An arginine set on a strand among exposed leucines stood out in the site examined on the ribonuclease P protein component from Limnobacter. The site combined a partly hydrophobic face of strands with a neighbouring loop bearing further positive charge. A nanobody (VHH) against this surface was varied stepwise, each candidate being made from and compared with the best design so far, called the parent sequence. All structures and outcomes here came from computational predictions of the interface, and none from measurement.

Target sequence: MAKTDRLMLHALFQDTPPQFGILIPKRLAKRAVDRNALKRLIRNACHDTLGNYQGKFLVRLSKPVKAVGHSDRAAWWTELQQLFSDLARRAPSQR

Starting nanobody: QVQLQESGGGLVQPGGSLRLSCAASGTTVRNRNMGWYRQAPGKERELVASILGSSFIYYAESVEGRFTISRDNVKNTLYLQMNSLKPEDTAMYYCRDYISESWGQGTQVTVSS

Here is the predicted structure of the unmutated complex.
Amino acid sequence: MAKTDRLMLHALFQDTPPQFGILIPKRLAKRAVDRNALKRLIRNACHDTLGNYQGKFLVRLSKPVKAVGHSDRAAWWTELQQLFSDLARRAPSQR
Amino acid sequence: QVQLQESGGGLVQPGGSLRLSCAASGTTVRNRNMGWYRQAPGKERELVASILGSSFIYYAESVEGRFTISRDNVKNTLYLQMNSLKPEDTAMYYCRDYISESWGQGTQVTVSS
């Protein structure tokens, strides 16, 4: 498991194509538009960065957010890359 | 209001099997983001398995290959089939609805060594 300020990543490395799950609780992101925007950002980052790993990966929002607008995208992308950077240290040497 | 009721826990010998049930009311379990957690004495509650939407299933490494999460949409129930149980699986098991953030009351699983 890896974590950042607002995100958690659960990883199960196994010999399967990568699959991504995204969990954004309504309590932590109350508006549907914000949950959908964050899901899209996370999905795109998973595809871009985790696509060469094998296994199951679950990304979860762990702190409240008020809005996910255009001006927030760069910060979220950076946090997602930080979240994924820990995975390289924990991944099996074979990939 | 979403309510979750776990059942199916008990005492088993190592290598045994149990099937946990989580009966839901106030929502359907169909395609709903739900999971199982467990908490052993003196430890934090930990994720065991999650089922998100129609097709994403995650298992903790310690249970992968031994536990299976599933839904029965007719009975409106989430299941955890636990095979090849080990003493380290001894814990209180909780059902979690990620949408409402509801927990069940828990059901005790004890695997005697």

Residues are numbered sequentially along each chain, without an antibody numbering scheme. In the starting model, binder CDR2 residues L52, F56 and Y58 lay across the target's strands. Binder N33 and Y98 rested against target L23, and binder E101 formed a salt bridge with target R27.

## Candidate 1: N33S

N33S, in CDR1, came out far behind in the prediction. The asparagine had rested against target L23, which a shorter serine might reach less well. The candidate could not be placed reliably on the target, so the cause remained uncertain.

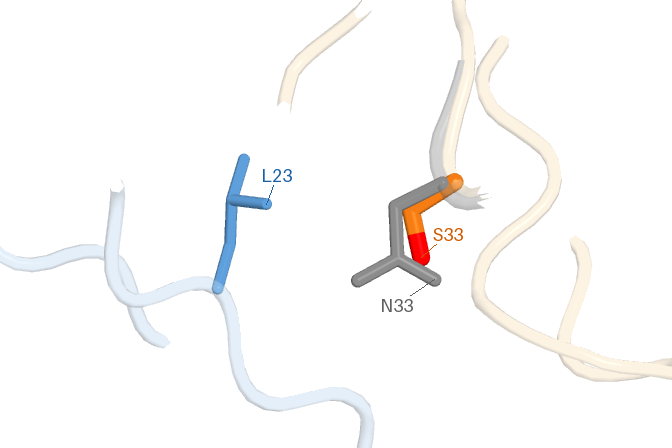
N33S overlaid on the parent pose near target L23, with the old side chain in gray, the new one in orange and target residues in blue. Here and below, any dashes link polar atoms that lie close in one sampled model; a bond that most other predictions lack is treated as absent in the text.

## Candidate 2: Y98W

Y98W, in CDR3, was predicted to destabilize the complex greatly. The tyrosine had leaned on target L23, and no dependable binding geometry emerged with tryptophan. The bulkier indole may have fitted poorly beside that leucine.

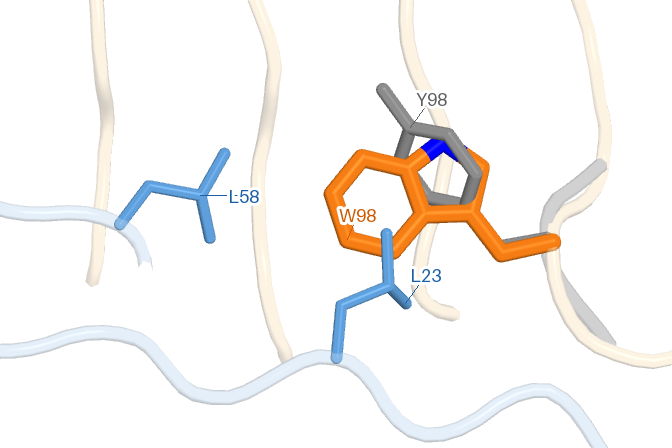
Y98W superimposed on the parent pose, with target L23 and L58.

## Candidate 3: I57F/Y58R/Y59E

The CDR2 changes I57F/Y58R/Y59E fell far behind in the prediction. In the parent, binder I57 made a backbone hydrogen bond to target K56, Y58 covered target H10, A11 and L12, and Y59 grazed target L12. The new arrangement was unresolved. An arginine on this partly nonpolar patch was a plausible liability, but its effect could not be separated from the others.

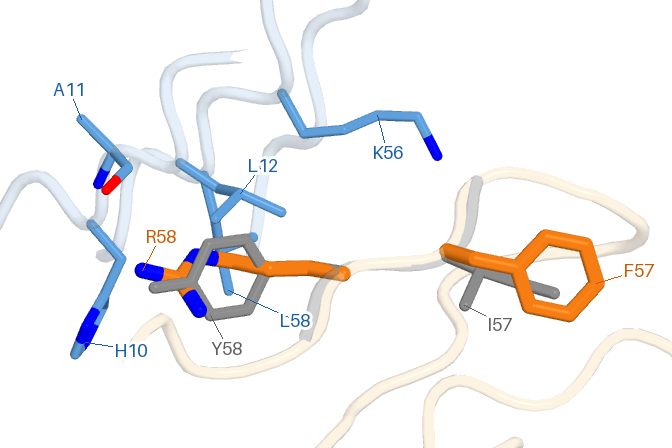
Y58R and I57F laid onto the parent pose, beside target H10, A11, L12, K56 and L58.

## Candidate 4: Y58N

With Y58N, the binder came out behind in the prediction. A small polar amide replaced the ring lying over target H10, A11 and L12, probably sacrificing packing surface. The model was too uncertain to assign new contacts.

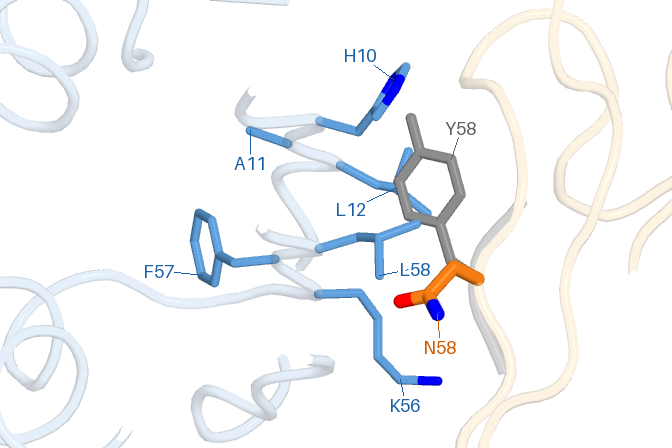
Y58N on the parent pose, with target H10, A11, L12, K56, F57 and L58.

## Candidate 5: Y58V

A large destabilization was predicted for Y58V, and the binder found no well-defined position. Valine is hydrophobic but short and branched, and presumably could not span target H10, A11 and L12 as the tyrosine had. Nonpolar character alone appeared insufficient here.

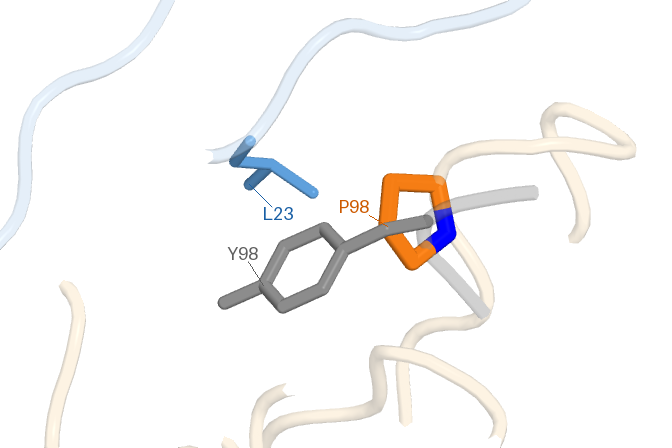
Y58V overlaid on the parent pose, facing target H10, A11, L12, K56 and L58.

## Candidate 6: Y98P

Y98P left the binder far behind in the prediction. It removed the ring that met target L23 and gave no trustworthy model of the complex. Proline also restricts the backbone and lacks an amide hydrogen, so it may have distorted CDR3.

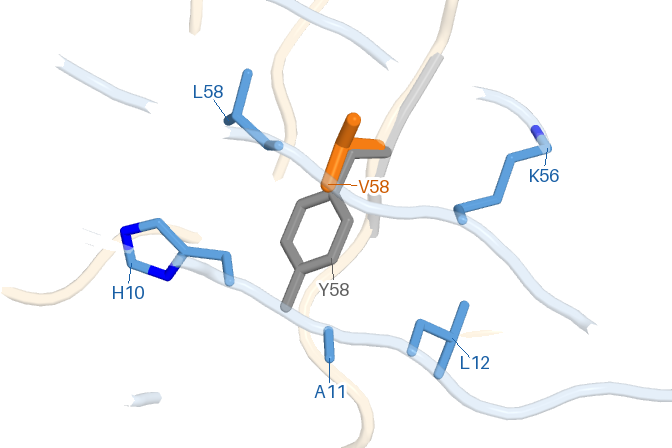
Y98P placed on the parent pose, next to target L23.

## Candidate 7: Y98S

Y98S was predicted to destabilize the complex severely. Serine was probably too short to replace the tyrosine's contact with target L23, although its own contacts could not be established. The starting design remained the parent sequence.

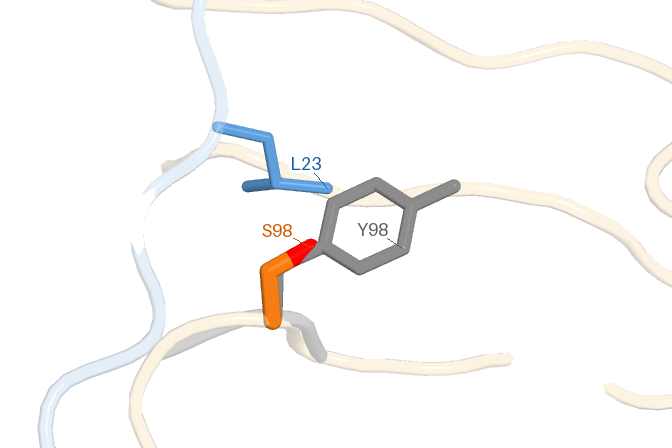
Y98S and target L23, shown in the parent pose.

## Candidate 8: N33S/Y58F/I99E

N33S/Y58F/I99E came out far ahead in the prediction and became the parent sequence. Binder F58 kept the tyrosine's contacts with target H10, A11 and L12 and also reached K56 and L58, suggesting that the ring settled more fully without its hydroxyl. Binder I99 had lacked a consistent partner, whereas E99 lay against target K26, bringing negative charge to the basic loop. Binder S33 only brushed target L23.

Elsewhere, target R60 now met binder Y98 and lay near the similarly charged binder R96, while binder E101 lost its salt bridge to target R27. No single change could be credited. N33S had been strongly unfavourable alone, so its cost was either outweighed or altered in this combination.

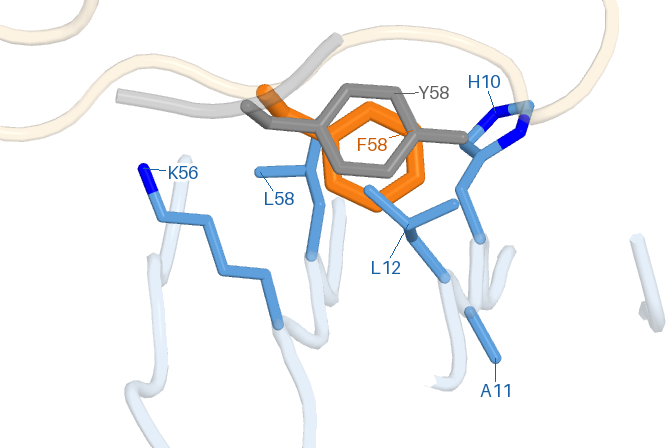
Y58F among target H10, A11, L12, K56 and L58.

## Candidate 9: E101Q

E101Q, in CDR3, was predicted to stabilize the complex and was carried forward. The parent's glutamate still touched target R27 but no longer formed a salt bridge with it. Glutamine, similar in size but neutral, contacted target P25, R27 and L28, and binder E99 gained a main-chain hydrogen bond with the backbone of target R27. The charge at binder position 101 thus seemed dispensable, and a closer fit along the loop probably explained the gain.

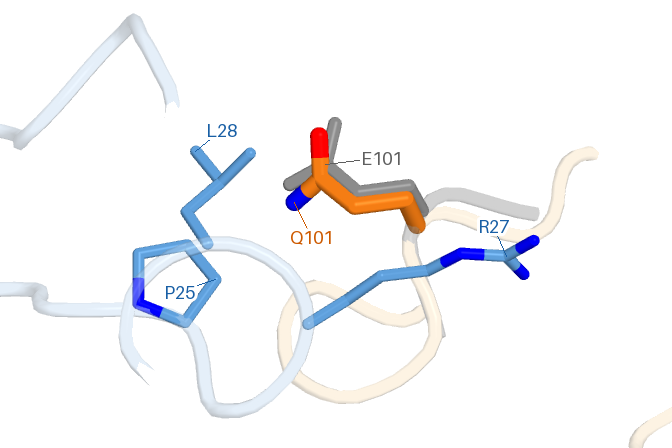
E101Q beside target P25, R27 and L28.

## Candidate 10: Y98G

Y98G finished far behind the parent sequence in the prediction. The tyrosine had by now contacted both L23 and R60 of the target. Glycine offered no side chain to either and may have loosened CDR3; no reliable placement was obtained.

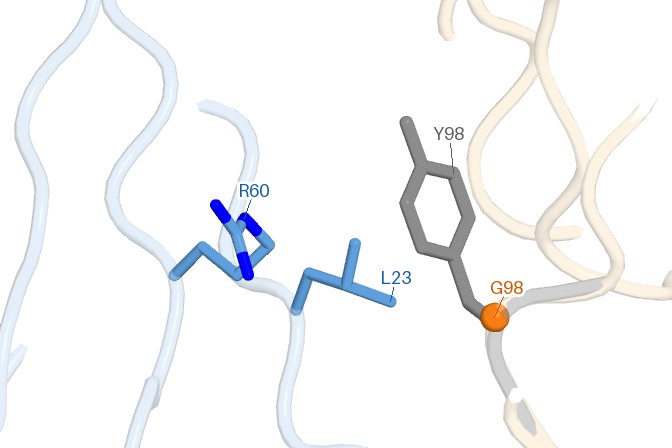
Y98G laid onto the parent pose, with target L23 and R60.

## Candidate 11: Y98L

For Y98L, the prediction was a sharply destabilized complex, with the binder's orientation unsettled. Leucine could in principle have replaced the tyrosine against target L23, but it offered neither an aromatic face nor a polar group to target R60. This suggested that the position needed more than hydrophobic bulk.

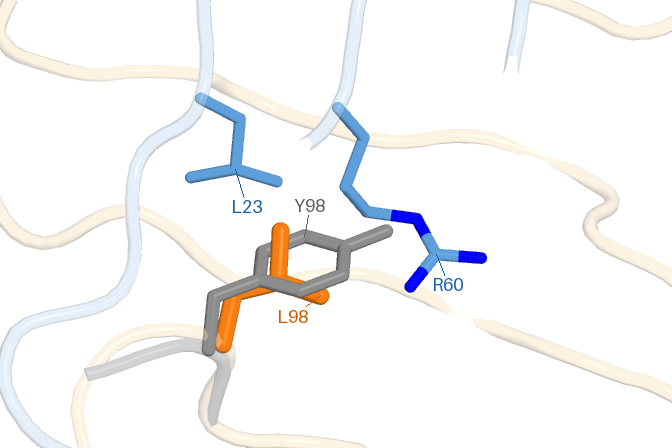
Y98L superimposed on the parent pose, near target L23 and R60.

## Candidate 12: S50N/L52H/F58W

Together, S50N/L52H/F58W came out far behind in the prediction. Binder S50 had only skimmed target L58, but L52 had covered target G21, L23 and L58, and F58 had filled the adjoining patch. The new contacts could not be determined. A polar histidine on nonpolar surface or an oversized tryptophan could each have been disruptive, though none of the changes was tested alone.

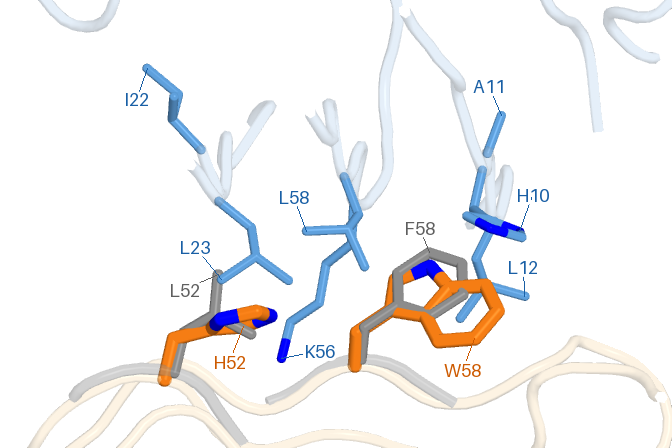
F58W and L52H on the parent pose, with target H10, A11, L12, I22, L23, K56 and L58.

## Candidate 13: Y98E

Y98E came out ahead in the prediction and entered the parent sequence. Glutamate retained the contact with target L23 and formed a salt bridge with target R60, against which the tyrosine had simply rested. Its methylene groups and terminal carboxylate apparently suited a leucine and an arginine lying close together, so an aromatic ring was not required.

The surrounding interface also gained contacts. Binder framework residue Y37 hydrogen-bonded to target R60, binder L52 reached target I22, and the backbones of binder E99 and target K26 became hydrogen-bonded.

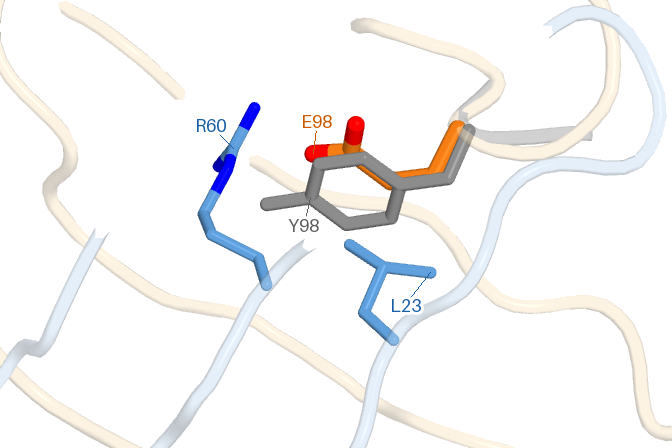
Y98E with target L23 and R60.

## Candidate 14: S50D/Y59L/S100Y

S50D/Y59L/S100Y came out about level in the prediction, and the parent sequence was kept. Binder D50 sat more firmly on target L58 than the serine had and formed a salt bridge with target R60. Binder Y100 met target K26, where S100 had merely grazed target R27, and position 59 stayed marginal to target L12. However, binder E99 lost a hydrogen bond to the backbone of target K26. Gains and losses may have cancelled, or another acid may have added little at an arginine that was already paired.

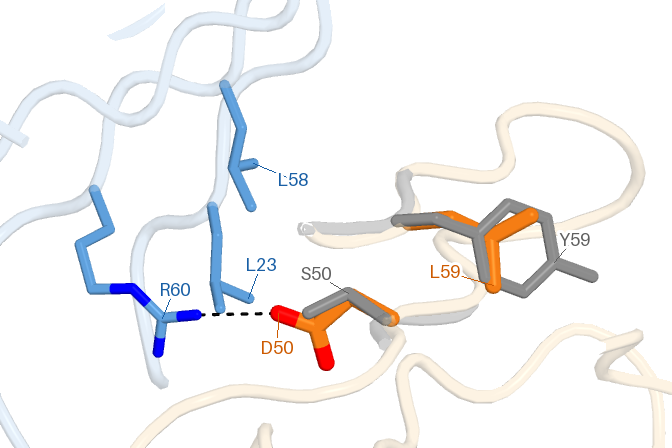
S50D and Y59L, shown with target L23, L58 and R60.

## Candidate 15: L52P/E99T/S100T

L52P/E99T/S100T was predicted to destabilize the complex greatly. Binder L52 had sat snugly on target G21, I22, L23 and L58, whereas proline made only glancing contact with the last three. The hydrogen bond from binder I57 to target K56 and the salt bridge from binder E98 to target R60 both disappeared, although binder F56 gained contact with K56. Binder T99 preserved the main-chain bonds to target K26 and R27, and position 100 remained peripheral. These contacts made the proline the likeliest cause, without isolating it.

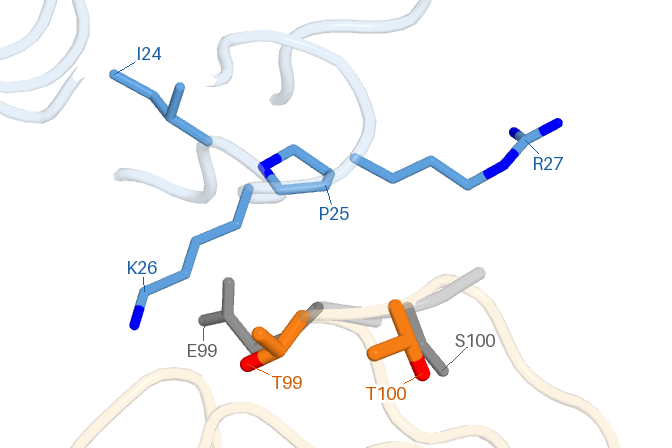
E99T and S100T alongside target I24, P25, K26 and R27.

## Candidate 16: F56Y

F56Y, in CDR2, fell behind in the prediction. Both rings lay over target Q19, F20 and G21, but tyrosine exchanged contact with target L58 for K56 and hydrogen-bonded to the backbone of target F57, which binder F58 now also touched. The added bond may not have repaid the lost leucine contact and the cost of stripping water from a hydroxyl.

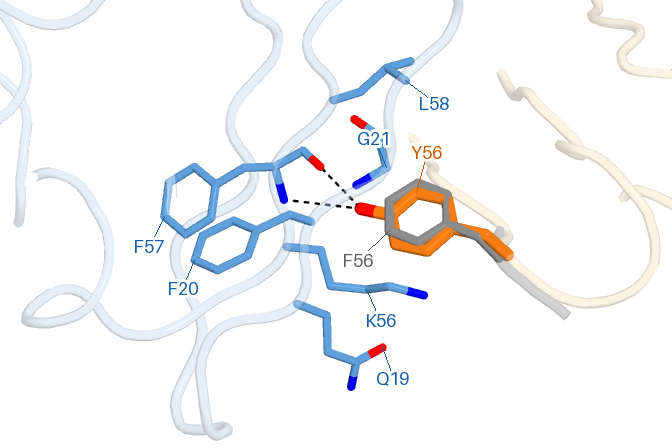
F56Y against target Q19, F20, G21, K56, F57 and L58.

## Candidate 17: I57V/R96K/S100A

I57V/R96K/S100A left predicted stability essentially unchanged and was not adopted. Binder V57 kept the backbone hydrogen bond to target K56, K96 still placed a positive charge near target R60, and A100 was as marginal to target R27 as the serine had been. The outcome was consistent with these conserved contacts.

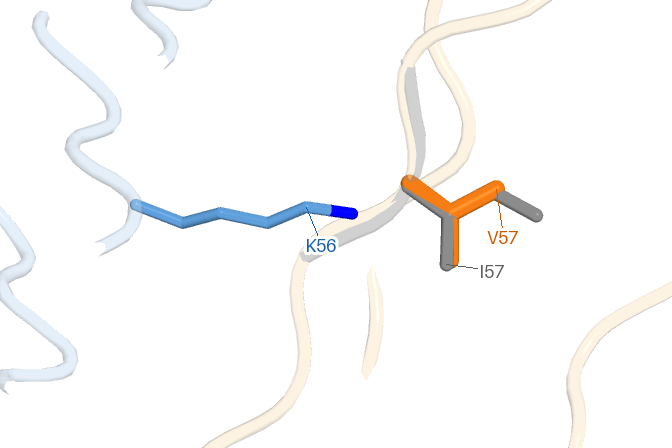
I57V next to target K56.

## Candidate 18: E99L

E99L came out far behind in the prediction. The glutamate had paired through its main chain with target K26 and R27 and made a further hydrogen bond to the K26 backbone. Leucine yielded no convincing bound arrangement. Although it could in principle keep the main-chain bonds, its nonpolar side chain probably suited this charged loop poorly.

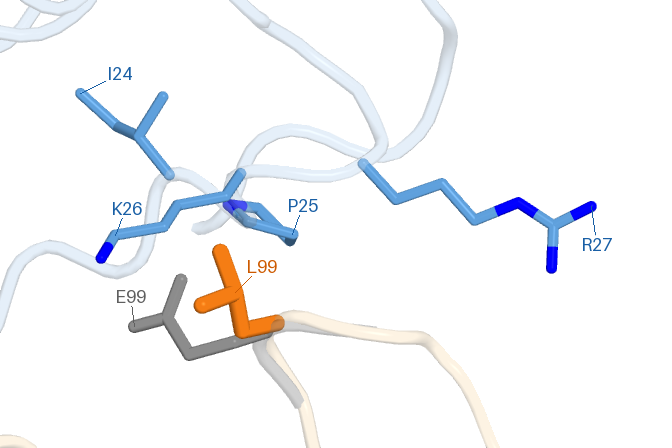
E99L overlaid on the parent pose, beside target I24, P25, K26 and R27.

## Final design and target preferences

Candidate 13 was the best design overall. It carried N33S/Y58F/Y98E/I99E/E101Q, came out far ahead of the starting nanobody in the prediction, and had a confidently modelled interface.

Final nanobody: QVQLQESGGGLVQPGGSLRLSCAASGTTVRNRSMGWYRQAPGKERELVASILGSSFIFYAESVEGRFTISRDNVKNTLYLQMNSLKPEDTAMYYCRDEESQSWGQGTQVTVSS

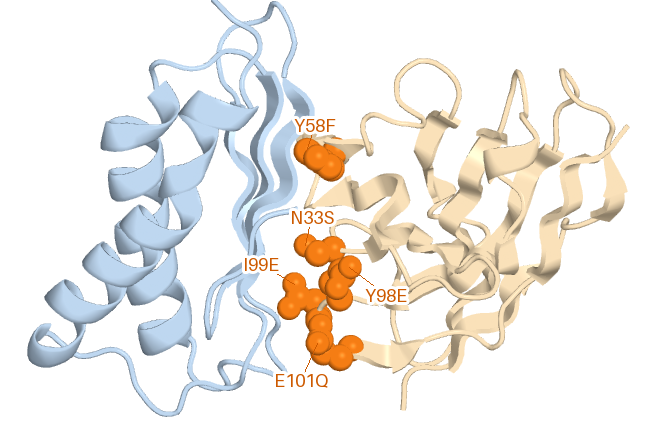
The whole final complex, with the target in pale blue, the binder in pale orange and side chains that differ from the start as orange spheres.

On the target's strands, the predictions favoured hydrophobic packing from CDR2: binder L52 over target G21 to L23, binder F56 over target Q19 to G21, and binder F58 over target H10 to L12, all converging on target L58. The backbone of binder position 57 bonded to target K56 with either isoleucine or valine. Binder framework residues L47, E61 and E64 added contacts around target H10, L12 and Q14.

Around the target's basic residues, the predictions favoured acidic or polar side chains in CDR3. Binder E98 touched target L23 and paired with target R60, supported by binder Y37. Binder E99 hydrogen-bonded along target K26 and R27, while neutral glutamine was preferred to glutamate at binder position 101.

The changes to avoid, as predicted, were small side chains at binder position 58, an added hydroxyl at 56, leucine at 99, and glycine, serine, proline, leucine or tryptophan at 98. Histidine or proline at 52 was also suspect, though each was tried only in combination, and serine at 33 was tolerated only alongside other changes.